How does a small helical protein hold on to a surface where greasy side chains sit right beside charged ones? That is the problem posed by this site on a DUF1326 domain-containing protein from an unclassified Nitrospira. A binder has to cover nonpolar groups while leaving nearby charges and backbone atoms with water or another suitable partner. All structures and binding effects described here come from computation rather than measurement, and they may be mistaken.

Target sequence: MKAVITTFMLLTFSVAHAEGFQRPTCDDYIHKFGGPCLDGVDGKSVTGTLPVASRTVMGFTMGDKTFDDANKILGDAQRWHTGDAAASEEKICYFSKKGSENVTLVLAQNSEMGSAIDDMRLIGGSVSFQNQCKELKAAPSAFRTASGIRIGMTEKELRVILGKPSGSKDGMLVYYWAESSENAPKDFCIYNGKSMAARGSGIAARFINGRLDWINIGLDSGWQC

Starting design, a 63-residue minibinder: SLKERLRKAMDELKKAAAKSDKNIQKIVKNHMKDFEKVLKNGSDEEIAAAIAHIGKMLEAILS

Predicted complex (target, then binder):
Amino acid sequence: MKAVITTFMLLTFSVAHAEGFQRPTCDDYIHKFGGPCLDGVDGKSVTGTLPVASRTVMGFTMGDKTFDDANKILGDAQRWHTGDAAASEEKICYFSKKGSENVTLVLAQNSEMGSAIDDMRLIGGSVSFQNQCKELKAAPSAFRTASGIRIGMTEKELRVILGKPSGSKDGMLVYYWAESSENAPKDFCIYNGKSMAARGSGIAARFINGRLDWINIGLDSGWQC
Amino acid sequence: SLKERLRKAMDELKKAAAKSDKNIQKIVKNHMKDFEKVLKNGSDEEIAAAIAHIGKMLEAILS
Repeated sequence: MKAVITTFMLLTFSVAHAEGFQRPTCDDYIHKFGGPCLDGVDGKSVTGTLPVASRTVMGFTMGDKTFDDANKILGDAQRWHTGDAAASEEKICYFSKKGSENVTLVLAQNSEMGSAIDDMRLIGGSVSFQNQCKELKAAPSAFRTASGIRIGMTEKELRVILGKPSGSKDGMLVYYWAESSENAPKDFCIYNGKSMAARGSGIAARFINGRLDWINIGLDSGWQC
Repeated sequence: SLKERLRKAMDELKKAAAKSDKNIQKIVKNHMKDFEKVLKNGSDEEIAAAIAHIGKMLEAILS
């Protein structure tokens, strides 16, 4: 859970309840900033990696691709920035709207670690940042992973695709994978003869009224110490 | 054999999906395409992984 979820954990907010402040909701951050919201859900990782089919949308596969690659595959989209310091993200987005269906795909890079896109989000409903996004001709139903993850699916349907989650709380499911440290670069992050290197991936999925409202799919672009 | 075990697991998955709603059926149909490829061309490691994957899908469907 540690280093693999750094991107997911950057939006964990300080609570100021004792001072009478109203804190932003997870929904506010998702629909206003297009960002992740983990809401402190914990869970134990399993050895492995995020399945490729669950990080592929409309022919774009996240892992080693840049914003320029996304533009070529999905269409030219304007880069924009949100957040500050540890919560900073560069991103592009796409949307499709038909009748009451409205789905947004956000591709984000929170990387002083490289140039690859390392987060992918699907967001249901209206977002306040839609003017930053490129409208696609593809129908809202095309905004799904190759494995079948889509806005509006039930928790049972997601569990059929991904299996037992690492953790759940208050309508949020999380899945964490940690890559075997055997794959880390030689002599990287060795302490007392042991590798402390970490590299991971994860999914955070939010359900409202039993339907998937938001999902964040992320992976570390490199090994962390 | 591992191939026969995968084939039996795929049959069980099809049976479970047939008793489920249309969305579950679509999900299983989509993944069945990948399992068919593994059945025809997969290594023993890939076949074993597919069997484990089907087991997880069955657990979710039948729970």

The site combines a target helix, carrying Lys156, Glu157, Arg159, Val160 and Ile161, with loop residues that include Ala146, Ser147 and Gly148. The binder meets it mainly with its second and third helices. Every substitution is made in the binder and judged against the parent sequence, meaning the best design so far.

## Trial 1: position 61

True or false: I61T is predicted to change binding to the target very little.

Result: False; predicted binding deteriorates. Ile61, in helix 3, rests against the target's Val160 and forms a backbone hydrogen bond to Lys156. The smaller, more polar threonine keeps that bond but loses Val160. A new backbone hydrogen bond from the binder's Ser63 to Lys156 apparently cannot make up for the lost nonpolar contact. Ile61 stays.

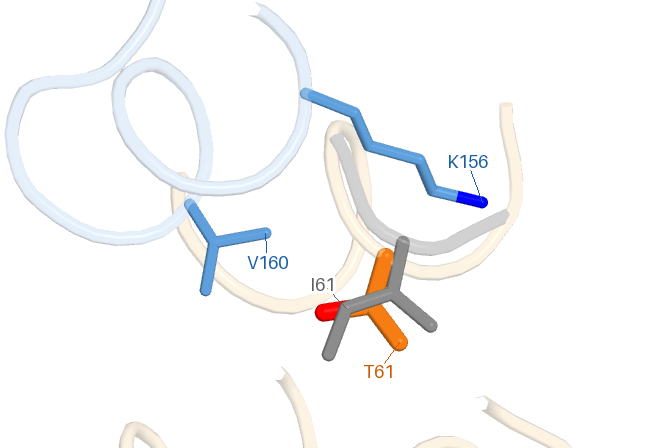
I61T is shown with the old side chain in gray, the new one in orange and the target's Lys156 and Val160 in blue. Each close-up shows one of several predicted models, with close polar atoms joined by dashes; the description keeps to bonds found in a majority of the models.

## Trial 2: position 31

In terms of predicted binding, is H31W an improvement or a regression?

Result: A large regression, so the parent sequence stands. His31, in helix 2, lies against the target's Ser147 and hydrogen bonds to its backbone. With tryptophan, the binder cannot be placed reliably on the target. The larger ring may not fit where histidine does.

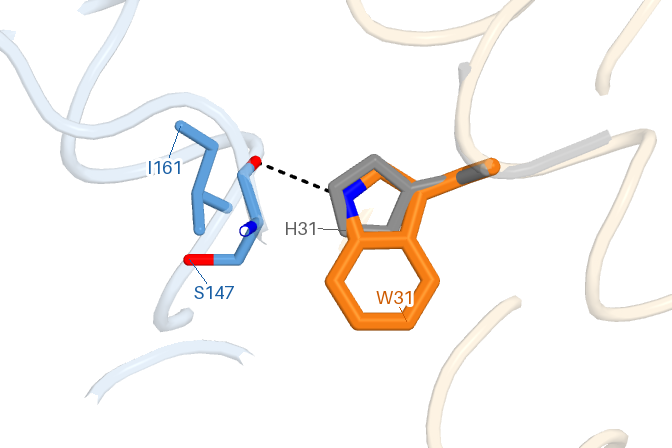
H31W is shown with the target's Ser147 and Ile161.

## Trial 3: positions 19, 23 and 60

Is K19E/N23D/A60F expected to weaken or strengthen the binder's association with the target?

Result: It weakens the predicted association greatly and is discarded. In the parent sequence, Lys19 in helix 1 has no lasting target contact, Asn23 in helix 2 hydrogen bonds to the target's Glu157, and Ala60 in helix 3 fits against Arg159 and Val160. The variant's binding position is uncertain. Asp23 could repel Glu157 and Phe60 could crowd the target helix, but no single substitution can be blamed.

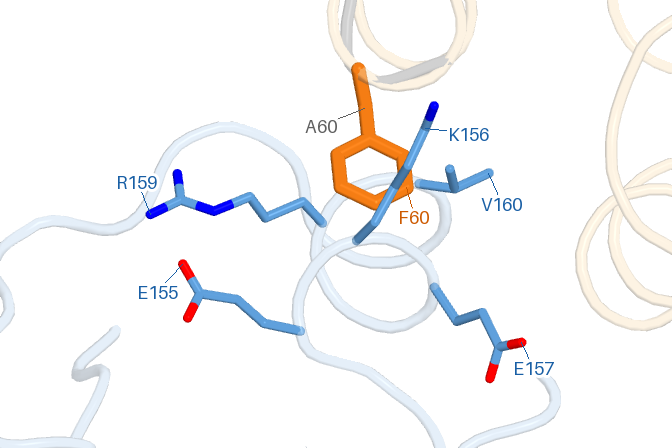
A60F is shown near the target's Lys156, Arg159 and Val160, with the variant laid onto the parent's pose.

## Trial 4: position 24

Does I24P strengthen or weaken the modelled complex?

Result: It weakens the modelled complex severely, and Ile24 is retained. This helix 2 residue only grazes the target's Glu157, yet the proline variant has no dependable binding arrangement. Proline lacks a backbone NH and restricts the chain, so it may distort the helix or its fit against the rest of the binder.

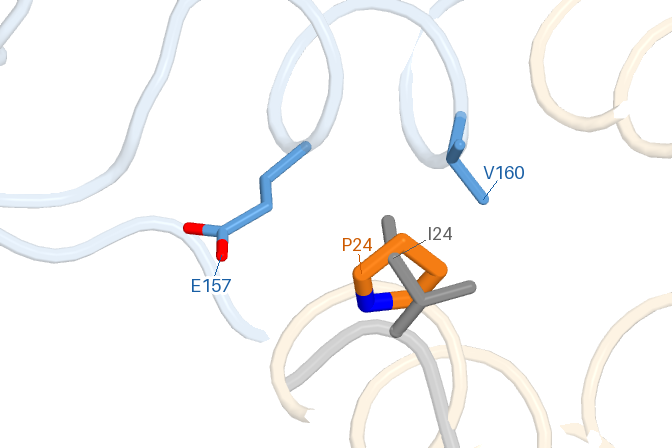
I24P is shown near the target's Glu157 and Val160, with the variant laid onto the parent's pose.

## Trial 5: position 21

True or false: D21T leaves computed binding about where it is.

Result: False; computed binding deteriorates sharply. Asp21, in the loop before helix 2, sits close to the like charge of the target's Glu157. Threonine removes that pairing and makes no consistent target contact. Relieving repulsion would normally help, so the contacts do not explain the loss. Asp21 remains.

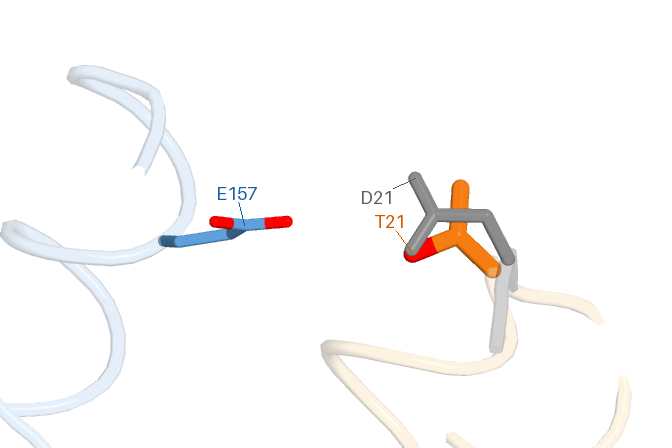
D21T is shown with the target's Glu157.

## Trial 6: position 29

For predicted binding, is K29E a step forward or back from the parent sequence?

Result: A step forward, and K29E joins the parent sequence. Neither lysine nor glutamate at this helix 2 position keeps contact with the target, so no direct interaction accounts for the gain. The charge reversal might act at a distance on the site's basic residues, or might steady the binder itself.

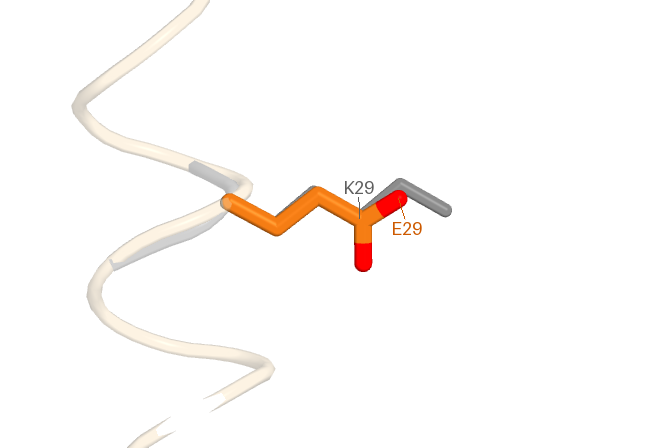
K29E is shown with no target residue close enough to be drawn.

## Trial 7: position 27

Does I27L loosen or tighten the predicted association with the target?

Result: It loosens the predicted association, so Ile27 stays. From helix 2, isoleucine presses against the target's Glu157 and Ile161. Leucine keeps both and also reaches Gly148. The two side chains are equally large but branch at different carbons, which suggests that shape matters more here than touching additional residues.

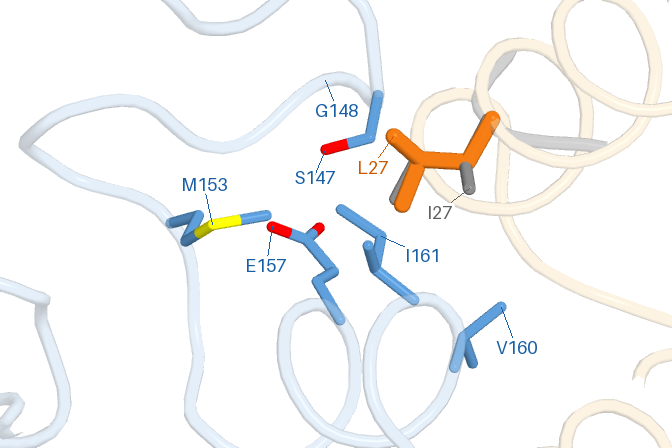
I27L is shown with target residues including Gly148, Glu157 and Ile161.

## Trial 8: position 30

Is N30L predicted to strengthen or weaken the complex?

Result: It strengthens the predicted complex and is carried forward alongside K29E. Asn30, in helix 2, hydrogen bonds to the backbone of the target's Ala146. Leucine gives this up and settles against Ser147. An exposed hydrogen bond competes with water, so covering the loop may be worth more. Leucine also favors a helix more than asparagine does.

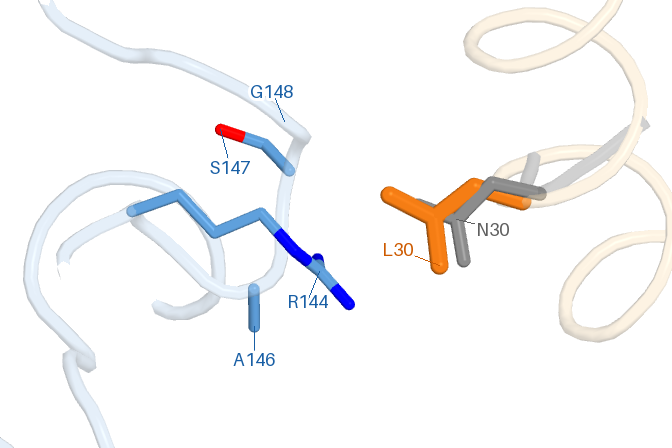
N30L is shown with the target's Arg144, Ala146, Ser147 and Gly148.

## Trial 9: position 21

True or false: D21L has little effect on predicted binding.

Result: False; predicted binding falls steeply, and the parent sequence is unchanged. Leucine removes the negative charge near the target's Glu157 and finds no stable contact of its own. Since polar threonine and nonpolar leucine both fare badly, aspartate may be shaping the binder's loop.

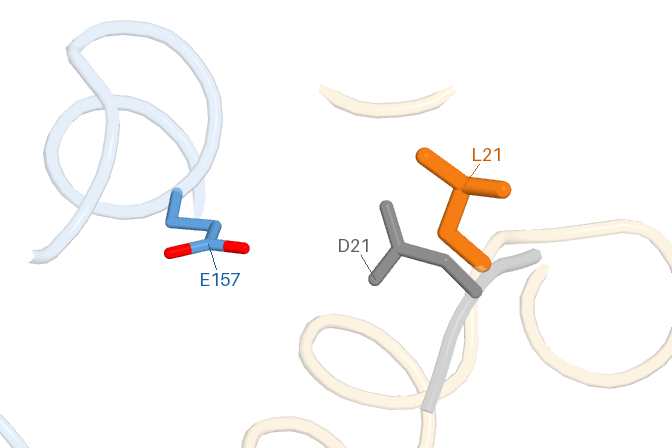
D21L is shown with the target's Glu157.

## Trial 10: position 23

In terms of modelled binding, is N23P an improvement or a regression?

Result: Neither; it performs about on par, and the parent sequence keeps Asn23. Proline loses the hydrogen bond to the target's Glu157 but still leans on that residue, so the bond appears dispensable. Position 23 lies near the start of helix 2, where proline is often tolerated, although it fares badly just one residue further along.

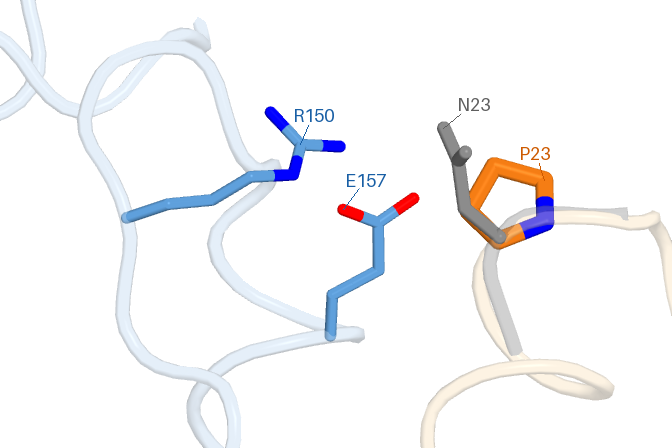
N23P is shown with the target's Arg150 and Glu157.

## Trial 11: positions 24, 30 and 57

Does I24L/L30N/M57D weaken or strengthen the computed association?

Result: It weakens the computed association drastically, and none of these substitutions is kept. In the parent sequence, Ile24 now contacts the target's Lys156, Leu30 covers Ser147, and Met57 in helix 3 lies on Val160. No trustworthy placement emerges for the variant. L30N undoes an earlier gain, and Asp57 would put a charge against a nonpolar side chain, but the individual effects cannot be separated.

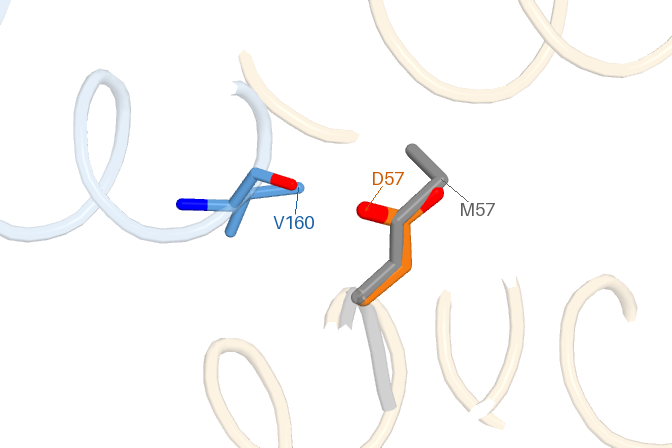
M57D is shown near the target's Val160, with the variant laid onto the parent's pose.

## Trial 12: position 23

Should N23M be expected to strengthen or weaken the complex?

Result: It weakens the predicted complex substantially, so Asn23 stays. Methionine, like proline, touches the target's Glu157 without hydrogen bonding to it. Losing that bond therefore cannot be the whole explanation. A compact residue may suit this helix start better than a long, flexible one.

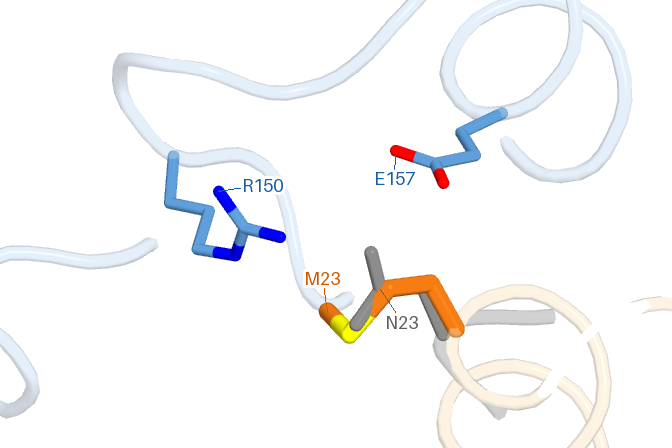
N23M is shown with the target's Arg150 and Glu157.

## Trial 13: positions 26, 47 and 63

True or false: K26D/I47K/S63D makes hardly any difference to computed binding.

Result: False; computed binding improves, and all three substitutions enter the parent sequence. Position 26 in helix 2 and position 47 in helix 3 have no sustained target contact before or after. At the binder's C-terminus, Ser63 only brushes the target's Lys156, whereas Asp63 forms a salt bridge with Arg159. That charge pairing is a plausible source of the gain, though S63D is not tested alone.

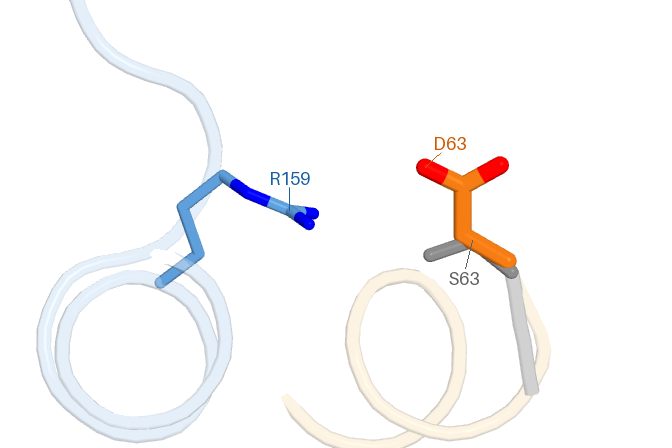
S63D is shown with the target's Arg159.

## Trial 14: position 53

Is H53L an improvement or a regression in predicted binding?

Result: A regression, and His53 is retained. Histidine and leucine at this helix 3 position both just skim the target's Ile161, so the contacts offer no explanation. A more hydrophobic side chain brings no benefit here, despite the nonpolar neighbor.

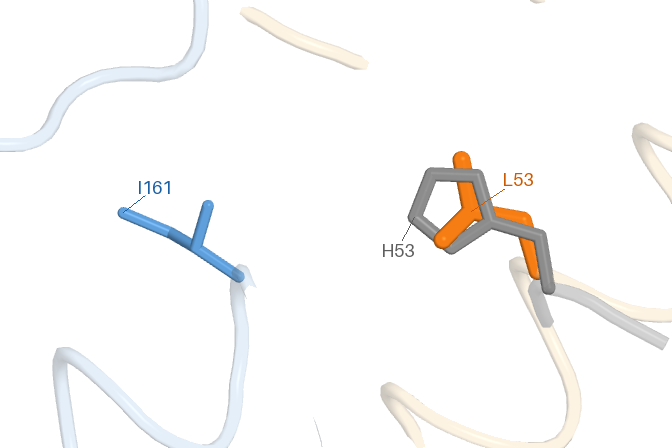
H53L is shown with the target's Ile161.

## Trial 15: position 21

Is D21F predicted to weaken or strengthen the association with the target?

Result: It weakens the predicted association heavily and is set aside. Phenylalanine removes the charge beside the target's Glu157 without establishing a contact. Small polar, aliphatic and aromatic replacements all cause large predicted losses. One possibility is that Asp21 holds the loop in a shape that positions helix 2, which outweighs any repulsion.

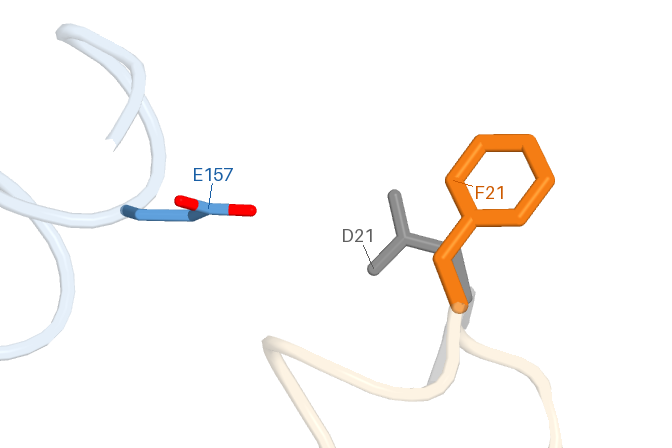
D21F is shown with the target's Glu157.

## What this target wants from a binder

The best design comes from trial 13 and carries K26D/K29E/N30L/I47K/S63D. It is predicted to bind far better than the starting design, and its interface is modelled with confidence.

Final sequence: SLKERLRKAMDELKKAAAKSDKNIQDIVELHMKDFEKVLKNGSDEEKAAAIAHIGKMLEAILD

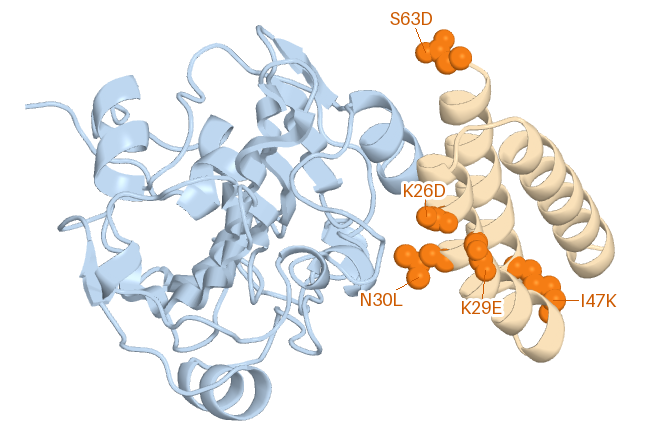
The whole final complex is shown with the target in pale blue, the binder in pale orange and the side chains that differ from the start as orange spheres.

The predictions favor closely fitted nonpolar side chains over the target helix. The binder's Ile27 meets Glu157 and Ile161, Ile24 meets Lys156, and Met57, Ala60 and Ile61 gather around Val160. Isoleucine is preferred to leucine at 27 and to threonine at 61. The case for Met57 and a small residue at 60 is less direct, because each is replaced only in combination.

Against the target loop, the predictions favor Leu30 covering Ser147 and His31 bonding to its backbone. At the polar margins, they favor asparagine or proline at binder position 23 beside Glu157 and, more tentatively, Asp63 paired with Arg159. Glu29 and His53 are also preferred, for reasons the contacts do not reveal.

They weigh against tryptophan at 31, proline at 24, methionine at 23 and replacing Asp21, however awkward its charge looks. On this surface, neither an extra contact nor the removal of a like-charge pair guarantees better predicted binding.